Designing a nanobody against a streptococcal MerR regulator

The target is a MerR family transcriptional regulator from Streptococcus, and the binder is a 115-residue nanobody.

Target sequence: MDKYTLQKHISLRIRYLRKQKKMTQWELNKKANLGINYIYNIENKNLNIKLETLEKIIIALEVAEAEFFNFLNQEADSEITKTFEQISELPISKRRKLLDAINLILETLEQ

Starting nanobody: QVQLQESGGGLVQAGGSLRLSCAASGSTVSDLDTTWYRQAPGKQREWVATMSTEGKTHYASSVEGRFTLSRDNAKNTVYLQMNSLKPEDTAVYYCNLDGFLKDYWGQGTQVTVSS

This is the structural model for those sequences.
Amino acid sequence: MDKYTLQKHISLRIRYLRKQKKMTQWELNKKANLGINYIYNIENKNLNIKLETLEKIIIALEVAEAEFFNFLNQEADSEITKTFEQISELPISKRRKLLDAINLILETLEQ
Amino acid sequence: QVQLQESGGGLVQAGGSLRLSCAASGSTVSDLDTTWYRQAPGKQREWVATMSTEGKTHYASSVEGRFTLSRDNAKNTVYLQMNSLKPEDTAVYYCNLDGFLKDYWGQGTQVTVSS
Repeated sequence: MDKYTLQKHISLRIRYLRKQKKMTQWELNKKANLGINYIYNIENKNLNIKLETLEKIIIALEVAEAEFFNFLNQEADSEITKTFEQISELPISKRRKLLDAINLILETLEQ
Repeated sequence: QVQLQESGGGLVQAGGSLRLSCAASGSTVSDLDTTWYRQAPGKQREWVATMSTEGKTHYASSVEGRFTLSRDNAKNTVYLQMNSLKPEDTAVYYCNLDGFLKDYWGQGTQVTVSS
């Protein structure tokens, strides 16, 4: 269970948000006003990213900096994380029943 | 496992045409952006053209107007139609799919344009 470096986490976050926004690497590269292949190199070759370059990318992705770095907020709700661990340790049949019940409750809470 | 197979390369005289194919397995080509790159001996890999999942296409200025991307979803294949070929187009052409966690590459197909 190896941890990714911050640099790898950032590259994965860029790829994730880019694909959610339905942008090609080329389109993001152009929108951020970067040299050709810059986004490809960030996402695939462990390119060391200057903060100024990262800022251009975040702006081009049209997300707030807080939303971009949301992957760092792992401690925000340790109770939820602990509960998911307990659920994952259940036998498959009990896990499915519990998840079905939770989904029904969540649907009710949204109305 | 995603695998890509390029084909359609070969020897052609200047002014001629070739159609490259990139057939995918383990993924659906319409779900991922497809990019063609090329690499001539002793040079860095060069971007050629990209097709988005919605079918929008972008071309390098050196090939625009001569190269055309298309996709056949039934055959799970992306095509690069190369017309008016020049000796400068001589390279190994690589197909790339833009995956969620990493890019996927084919092994390349050689295109040689004689003067």

The site is mostly helical. It includes a positive cluster of target residues R15, R18, K19 and K22, the stretch from T24 to E27, and Y40, E43 and N44. Numbering is sequential along each chain, with no antibody scheme.

Every structure and outcome here is computed, and none has been confirmed by experiment. Each candidate makes substitutions in the current lead, initially the starting nanobody, and they carry forward only if it takes over.

Problem: What's the likely effect of L32->V + G99->L + F100->Y? Binder L32 grazes target K19, F100 rests against it, and G99 makes a backbone hydrogen bond with target R15.

Solution: A predicted loss in binding. The nanobody cannot be placed reliably, so contacts offer no explanation.

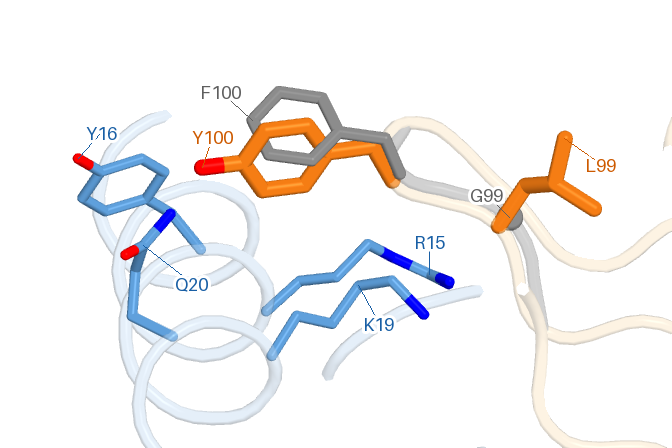
F100->Y and G99->L are overlaid near target R15, Y16, K19 and Q20, with old side chains gray, new ones orange and target residues blue. Each close-up shows one of several predicted models, with close polar atoms joined by dashes; the text follows the consensus of the predictions, so the two can differ.

Problem: In the binder's CDR2 loop, E54 skims target K22 and K56 forms a salt bridge with target E27. With E54->Q + K56->R as the only difference, would binding stay the same?

Solution: No, predicted binding rises sharply, and this becomes the current lead. Q54 settles against K22, while R56 keeps the salt bridge and adds a hydrogen bond to K22's backbone. Arginine's branched tip may help by serving both partners, though neither substitution is tested alone.

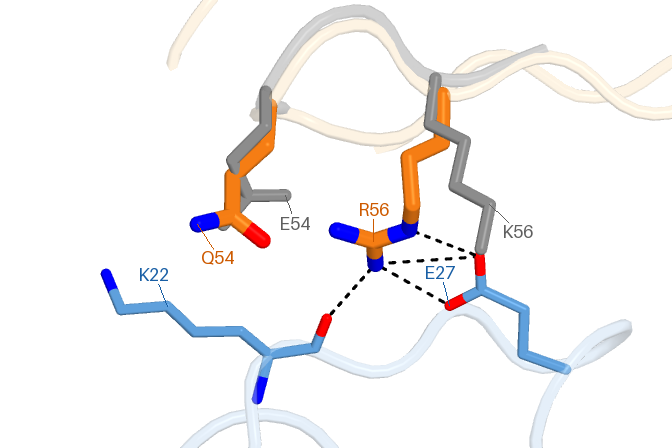
K56->R and E54->Q are shown with target K22 and E27.

Problem: Does S52->T + D98->S + L101->I strengthen binding? Binder D98, in CDR3, forms salt bridges with target R15, R18 and K19. S52 only brushes target T24, as L101 does target L12 and R15.

Solution: No, predicted binding gets far weaker, with no dependable pose. Serine cannot offset the positive cluster's charge, a plausible cause.

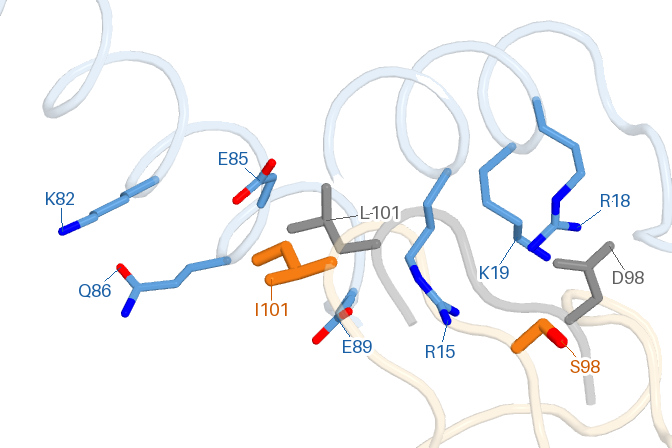
D98->S and L101->I appear with target residues including R15, R18 and K19.

Problem: How does S52->M + D98->T change binding? Again, S52 borders target T24 and D98 pairs with the positive cluster.

Solution: It severely erodes predicted binding and leaves the pose uncertain. Threonine also lacks the charge that probably anchors CDR3.

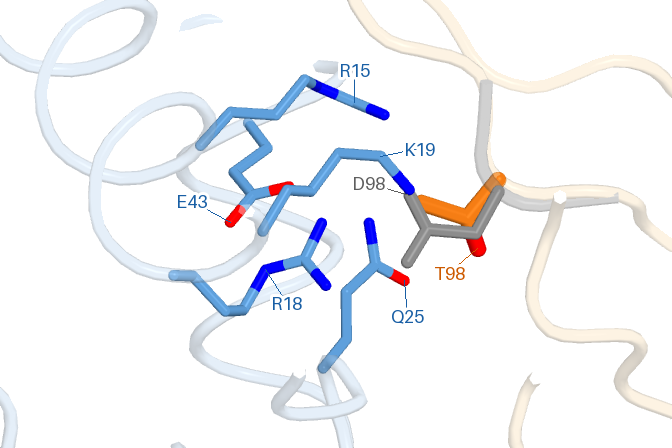
D98->T is overlaid near target R15, R18 and K19.

Problem: What happens if we go with S52->D + Y104->K? Binder S52 lies beside target T24, while Y104 has no lasting contact.

Solution: Modelled binding gets much weaker, with no clear placement, even though D98 remains. Either new charge could be responsible.

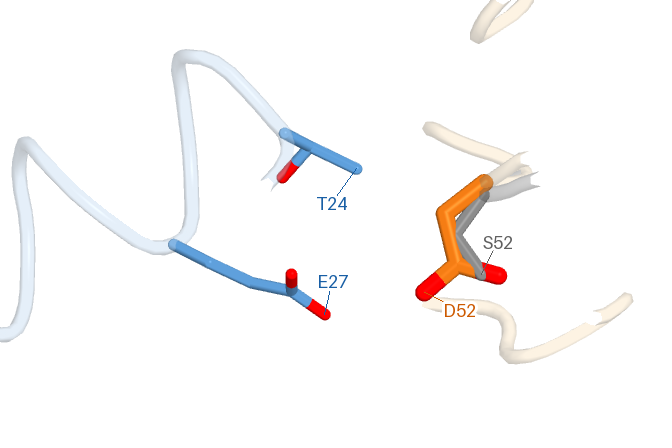
S52->D is overlaid near target T24 and E27.

Problem: What should we expect from G26->W + R56->W + G99->Q? Binder G26 has no regular partner, R56 holds target K22 and E27, and G99 bonds with target R15.

Solution: A large predicted loss, with no trustworthy pose. Tryptophan cannot make R56's salt bridge, and replacing either glycine may strain a loop.

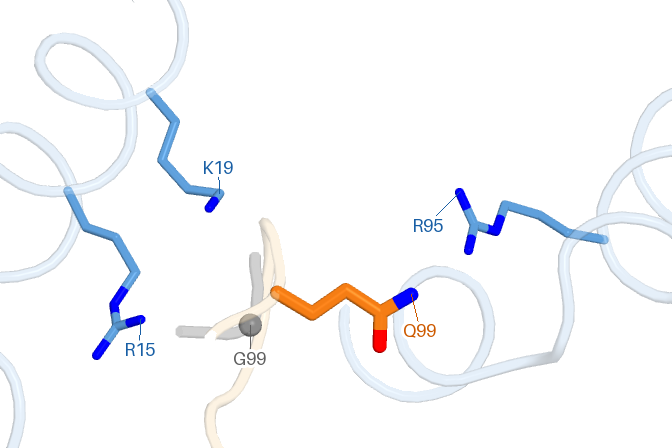
G99->Q is overlaid near target R15, K19 and R95.

Problem: Binder L101 grazes target L12 and R15, while T28 and Y104 make no steady contact. Would binding remain the same after T28->S + L101->F + Y104->H?

Solution: No, it is predicted to increase, and this becomes the current lead. F101 touches the same residues just as lightly, and S28 and H104 stay unengaged, so contacts don't explain the gain.

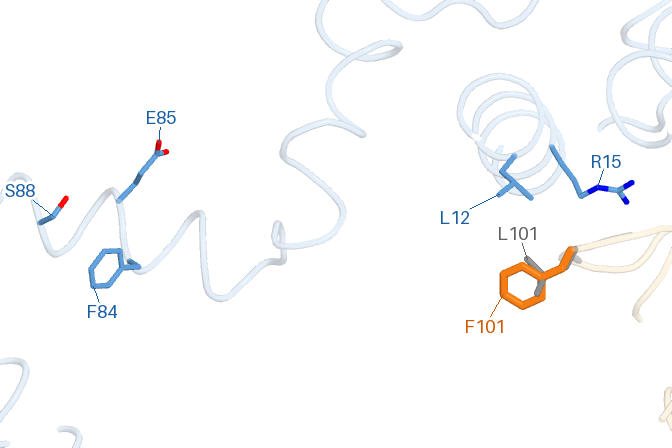
L101->F appears with target residues including L12 and R15.

Problem: Does H58->R + D98->H + D103->L tighten binding? Binder H58 lies against target W26 and hydrogen-bonds to E27. D98 engages the positive cluster, while D103 pairs with target R15 and hydrogen-bonds to Q25 and N44.

Solution: No, computed binding falls steeply, and the pose is unresolved. Removing both acids plausibly leaves the cluster without its main partners.

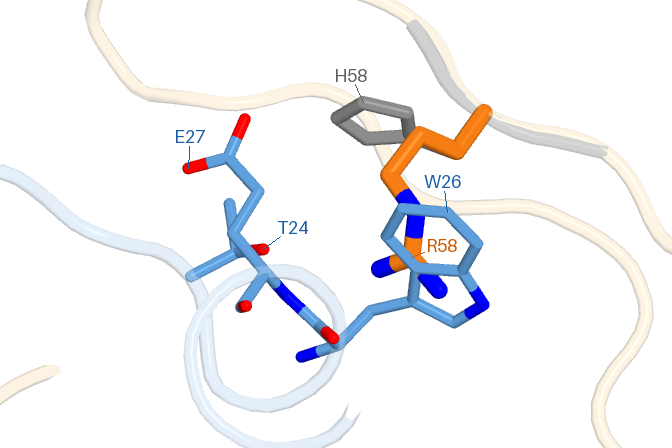
H58->R is overlaid near target T24, W26 and E27.

Problem: Briefly, how does G99->Q + F100->Y alter binding? G99 has its backbone bond with target R15, and F100 leans on target K19.

Solution: It greatly erodes predicted binding. Q99 keeps the bond and Y100 spreads across target Y16, K19 and Q20, but binder D98 and D103 both lose target Q25. The added contacts may come at the cost of seating those acids well.

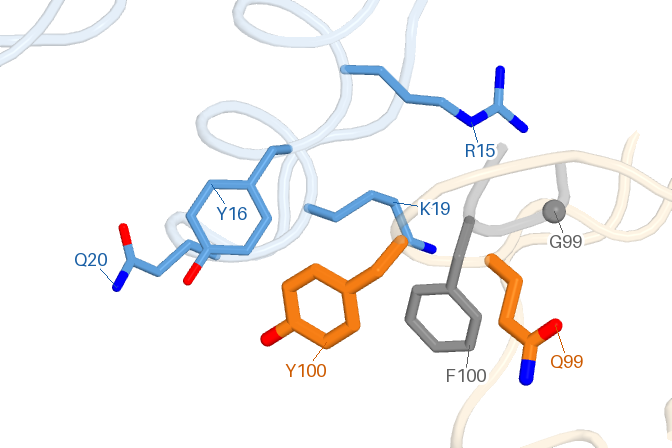
F100->Y and G99->Q are shown with target R15, Y16, K19 and Q20.

Problem: What happens with S52->W + D98->E + D103->N? S52 skims target T24, and both aspartates pair with target R15.

Solution: Predicted binding weakens greatly, with no settled pose. Keeping a negative charge at 98 is not enough here, though glutamate's extra length, tryptophan's bulk or the lost charge at 103 could each be to blame.

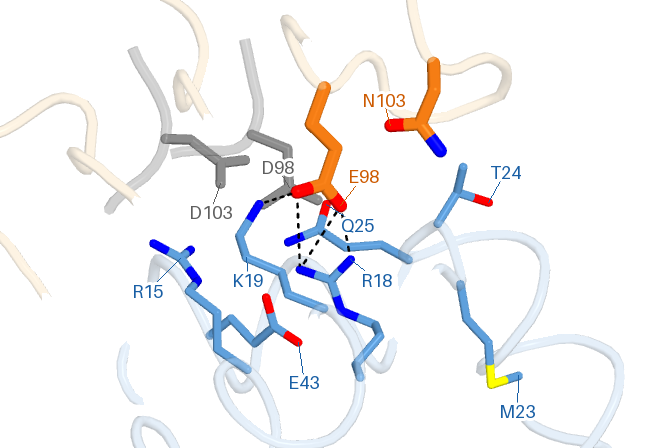
D98->E and D103->N appear with target residues including R15, R18, K19 and Q25.

Problem: What's the likely result of S52->N + D98->S + F100->L? The old residues meet target T24, the positive cluster and target K19, respectively.

Solution: A heavy loss in predicted binding. No reliable complex emerges, and the missing aspartate is again a suspect.

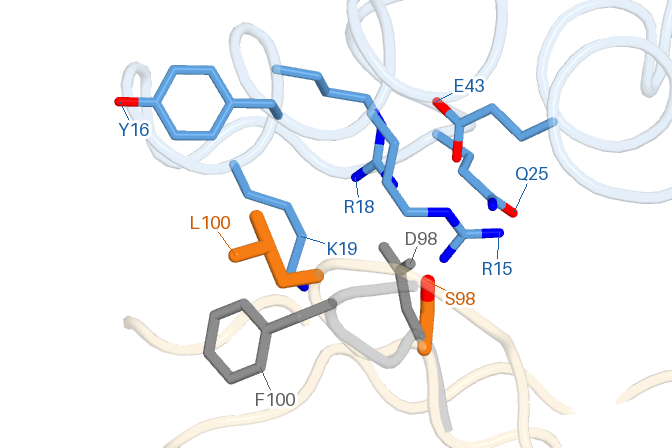
D98->S and F100->L are overlaid near target R15, Y16, R18 and K19.

Problem: Would binding hold steady with S52->T + D98->N + K102->E? S52 brushes target T24, D98 bridges the cluster, and K102 grazes target R15 and N44.

Solution: No, it is predicted to drop sharply, with the placement in doubt. Asparagine has aspartate's shape without its charge, and an acid at 102 apparently cannot compensate.

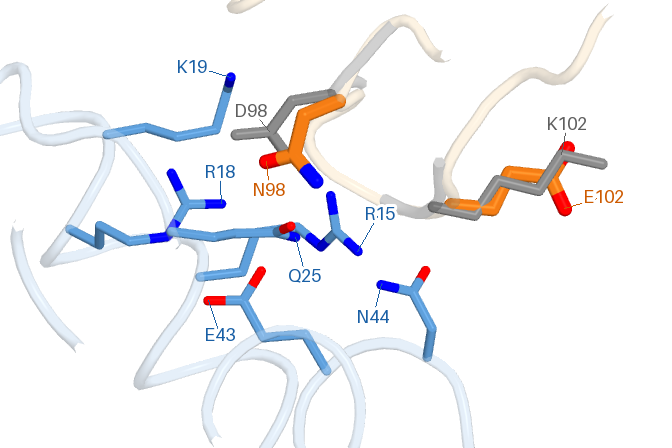
D98->N and K102->E are overlaid near target R15, R18, K19 and N44.

Problem: Does L32->M + T50->V + F100->T strengthen binding? Binder T50 sits against target T24, while L32 skims target K19 and F100 presses on it.

Solution: Yes, predicted binding strengthens, making this the current lead. M32 still skims K19, and T100 only grazes R15 and K19. V50 stays against T24, where a methyl in place of a hydroxyl may fit better. Binder R45 also loses both a hydrogen bond to target Y40 and a potentially repulsive approach to target K45, so credit is hard to assign.

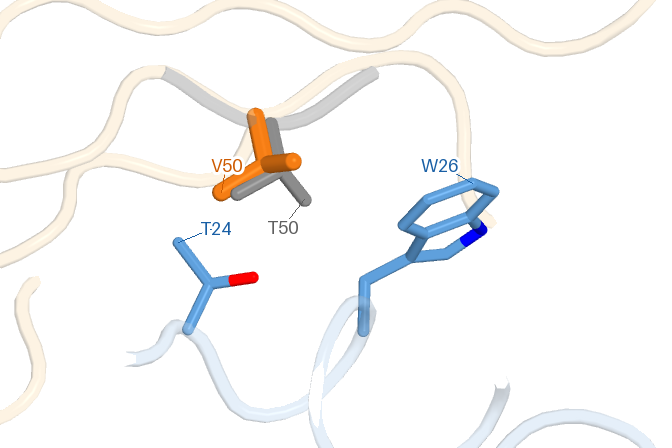
T50->V is shown with target T24 and W26.

Problem: In short, what does R56->H + H58->W do to binding? R56 links target K22 and E27, while H58 contacts target W26 and E27.

Solution: It cuts predicted binding deeply. H56 has no stable contact, and W58 keeps the packing but loses the hydrogen bond. Leaving E27 without these polar partners is the likely cost.

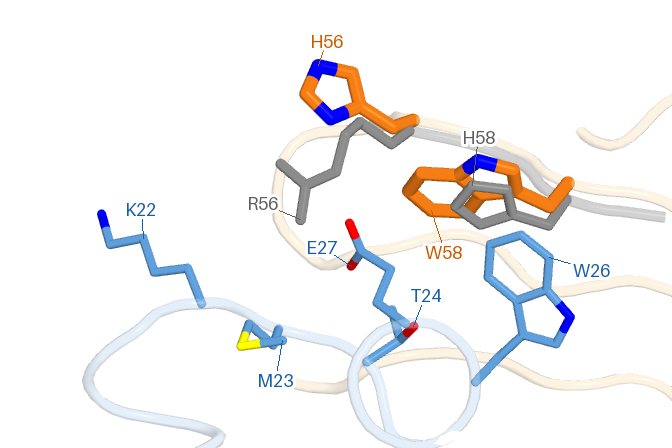
H58->W and R56->H appear with target residues including K22, W26 and E27.

Problem: What if we choose F101->L + D103->Y? F101 lightly touches target L12 and R15, while D103 engages target R15, Q25, Y40 and N44.

Solution: Modelled binding gets weaker. L101 now meets Y40 and N44, Y103 disengages, and binder D98 loses its salt bridge with target R18. CDR3 seems to rearrange without recovering what the aspartate supplied.

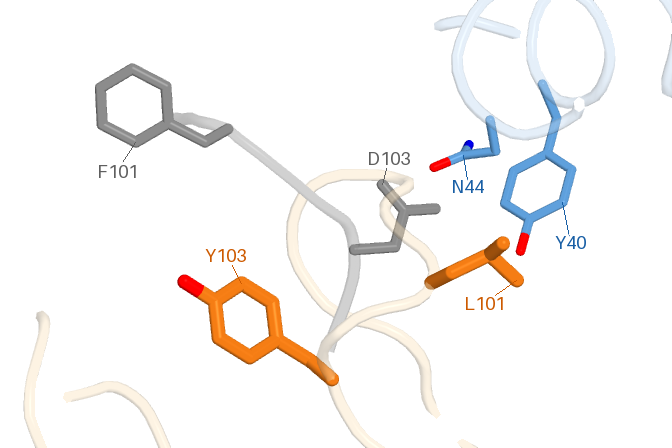
D103->Y and F101->L are shown with target Y40 and N44.

Problem: What's the probable effect of S52->T + H58->E + T100->S? H58 hydrogen-bonds to target E27, S52 brushes target T24, and T100 grazes target R15 and K19.

Solution: A large predicted loss. T52 and S100 keep those light contacts. E58 still rests on target W26 but puts a negative charge beside E27, and binder R56 loses its bond to target K22. Repulsion is a reasonable explanation.

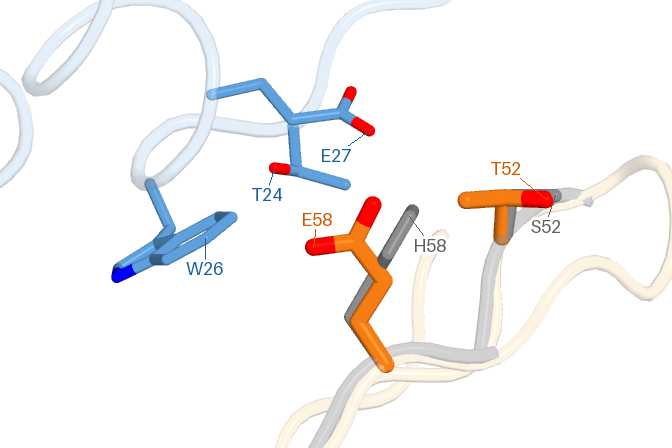
H58->E and S52->T are shown with target T24, W26 and E27.

Problem: If V50->T + G99->A were the only difference, would binding be unchanged? V50 rests on target T24, and G99 bonds with target R15.

Solution: No, it is predicted to decrease. Both contacts survive and binder K102 gains a backbone bond with R15, but D103 loses its backbone bond with target N44. Even alanine may nudge the loop, or the restored hydroxyl at 50 may fit less well.

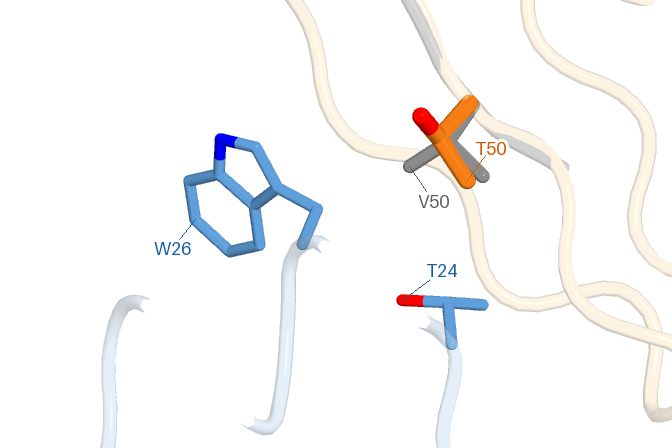
V50->T is shown with target T24 and W26.

The best design carries T28->S + L32->M + T50->V + E54->Q + K56->R + F100->T + L101->F + Y104->H. It is predicted to bind far better than the start, with a confidently modelled interface.

Final nanobody: QVQLQESGGGLVQAGGSLRLSCAASGSSVSDMDTTWYRQAPGKQREWVAVMSTQGRTHYASSVEGRFTLSRDNAKNTVYLQMNSLKPEDTAVYYCNLDGTFKDHWGQGTQVTVSS

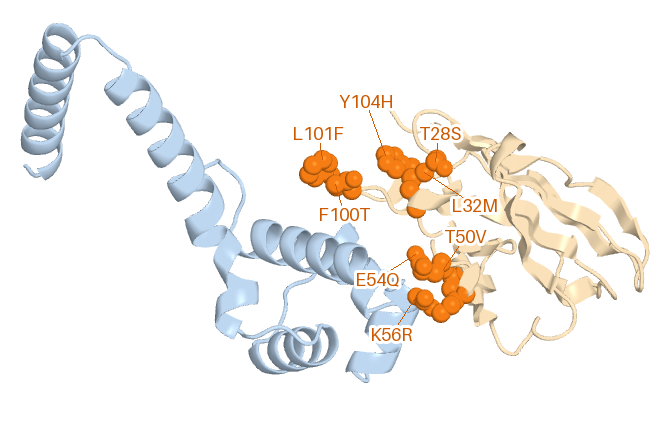
The final complex shows the target in pale blue and the binder in pale orange, with changed side chains as orange spheres.

The predictions favor short acids at binder positions 33, 98 and 103, facing target R15, R18 and K19. They also favor polar partners for target E27: arginine at 56 and histidine at 58, with glutamine at 54 against target K22. Binder V50 supplies compact packing on target T24, while W47 and W105, never varied, provide aromatic contacts with target W26 and Y40. Position 100 does not appear to need a ring.

The predictions argue against removing the CDR3 acids, placing an acid beside target E27, or giving binder G99 a side chain. Every candidate altering binder S52 also fares much worse, though most change D98 too. Since all substitutions come in groups, these preferences are inferences from the overall pattern.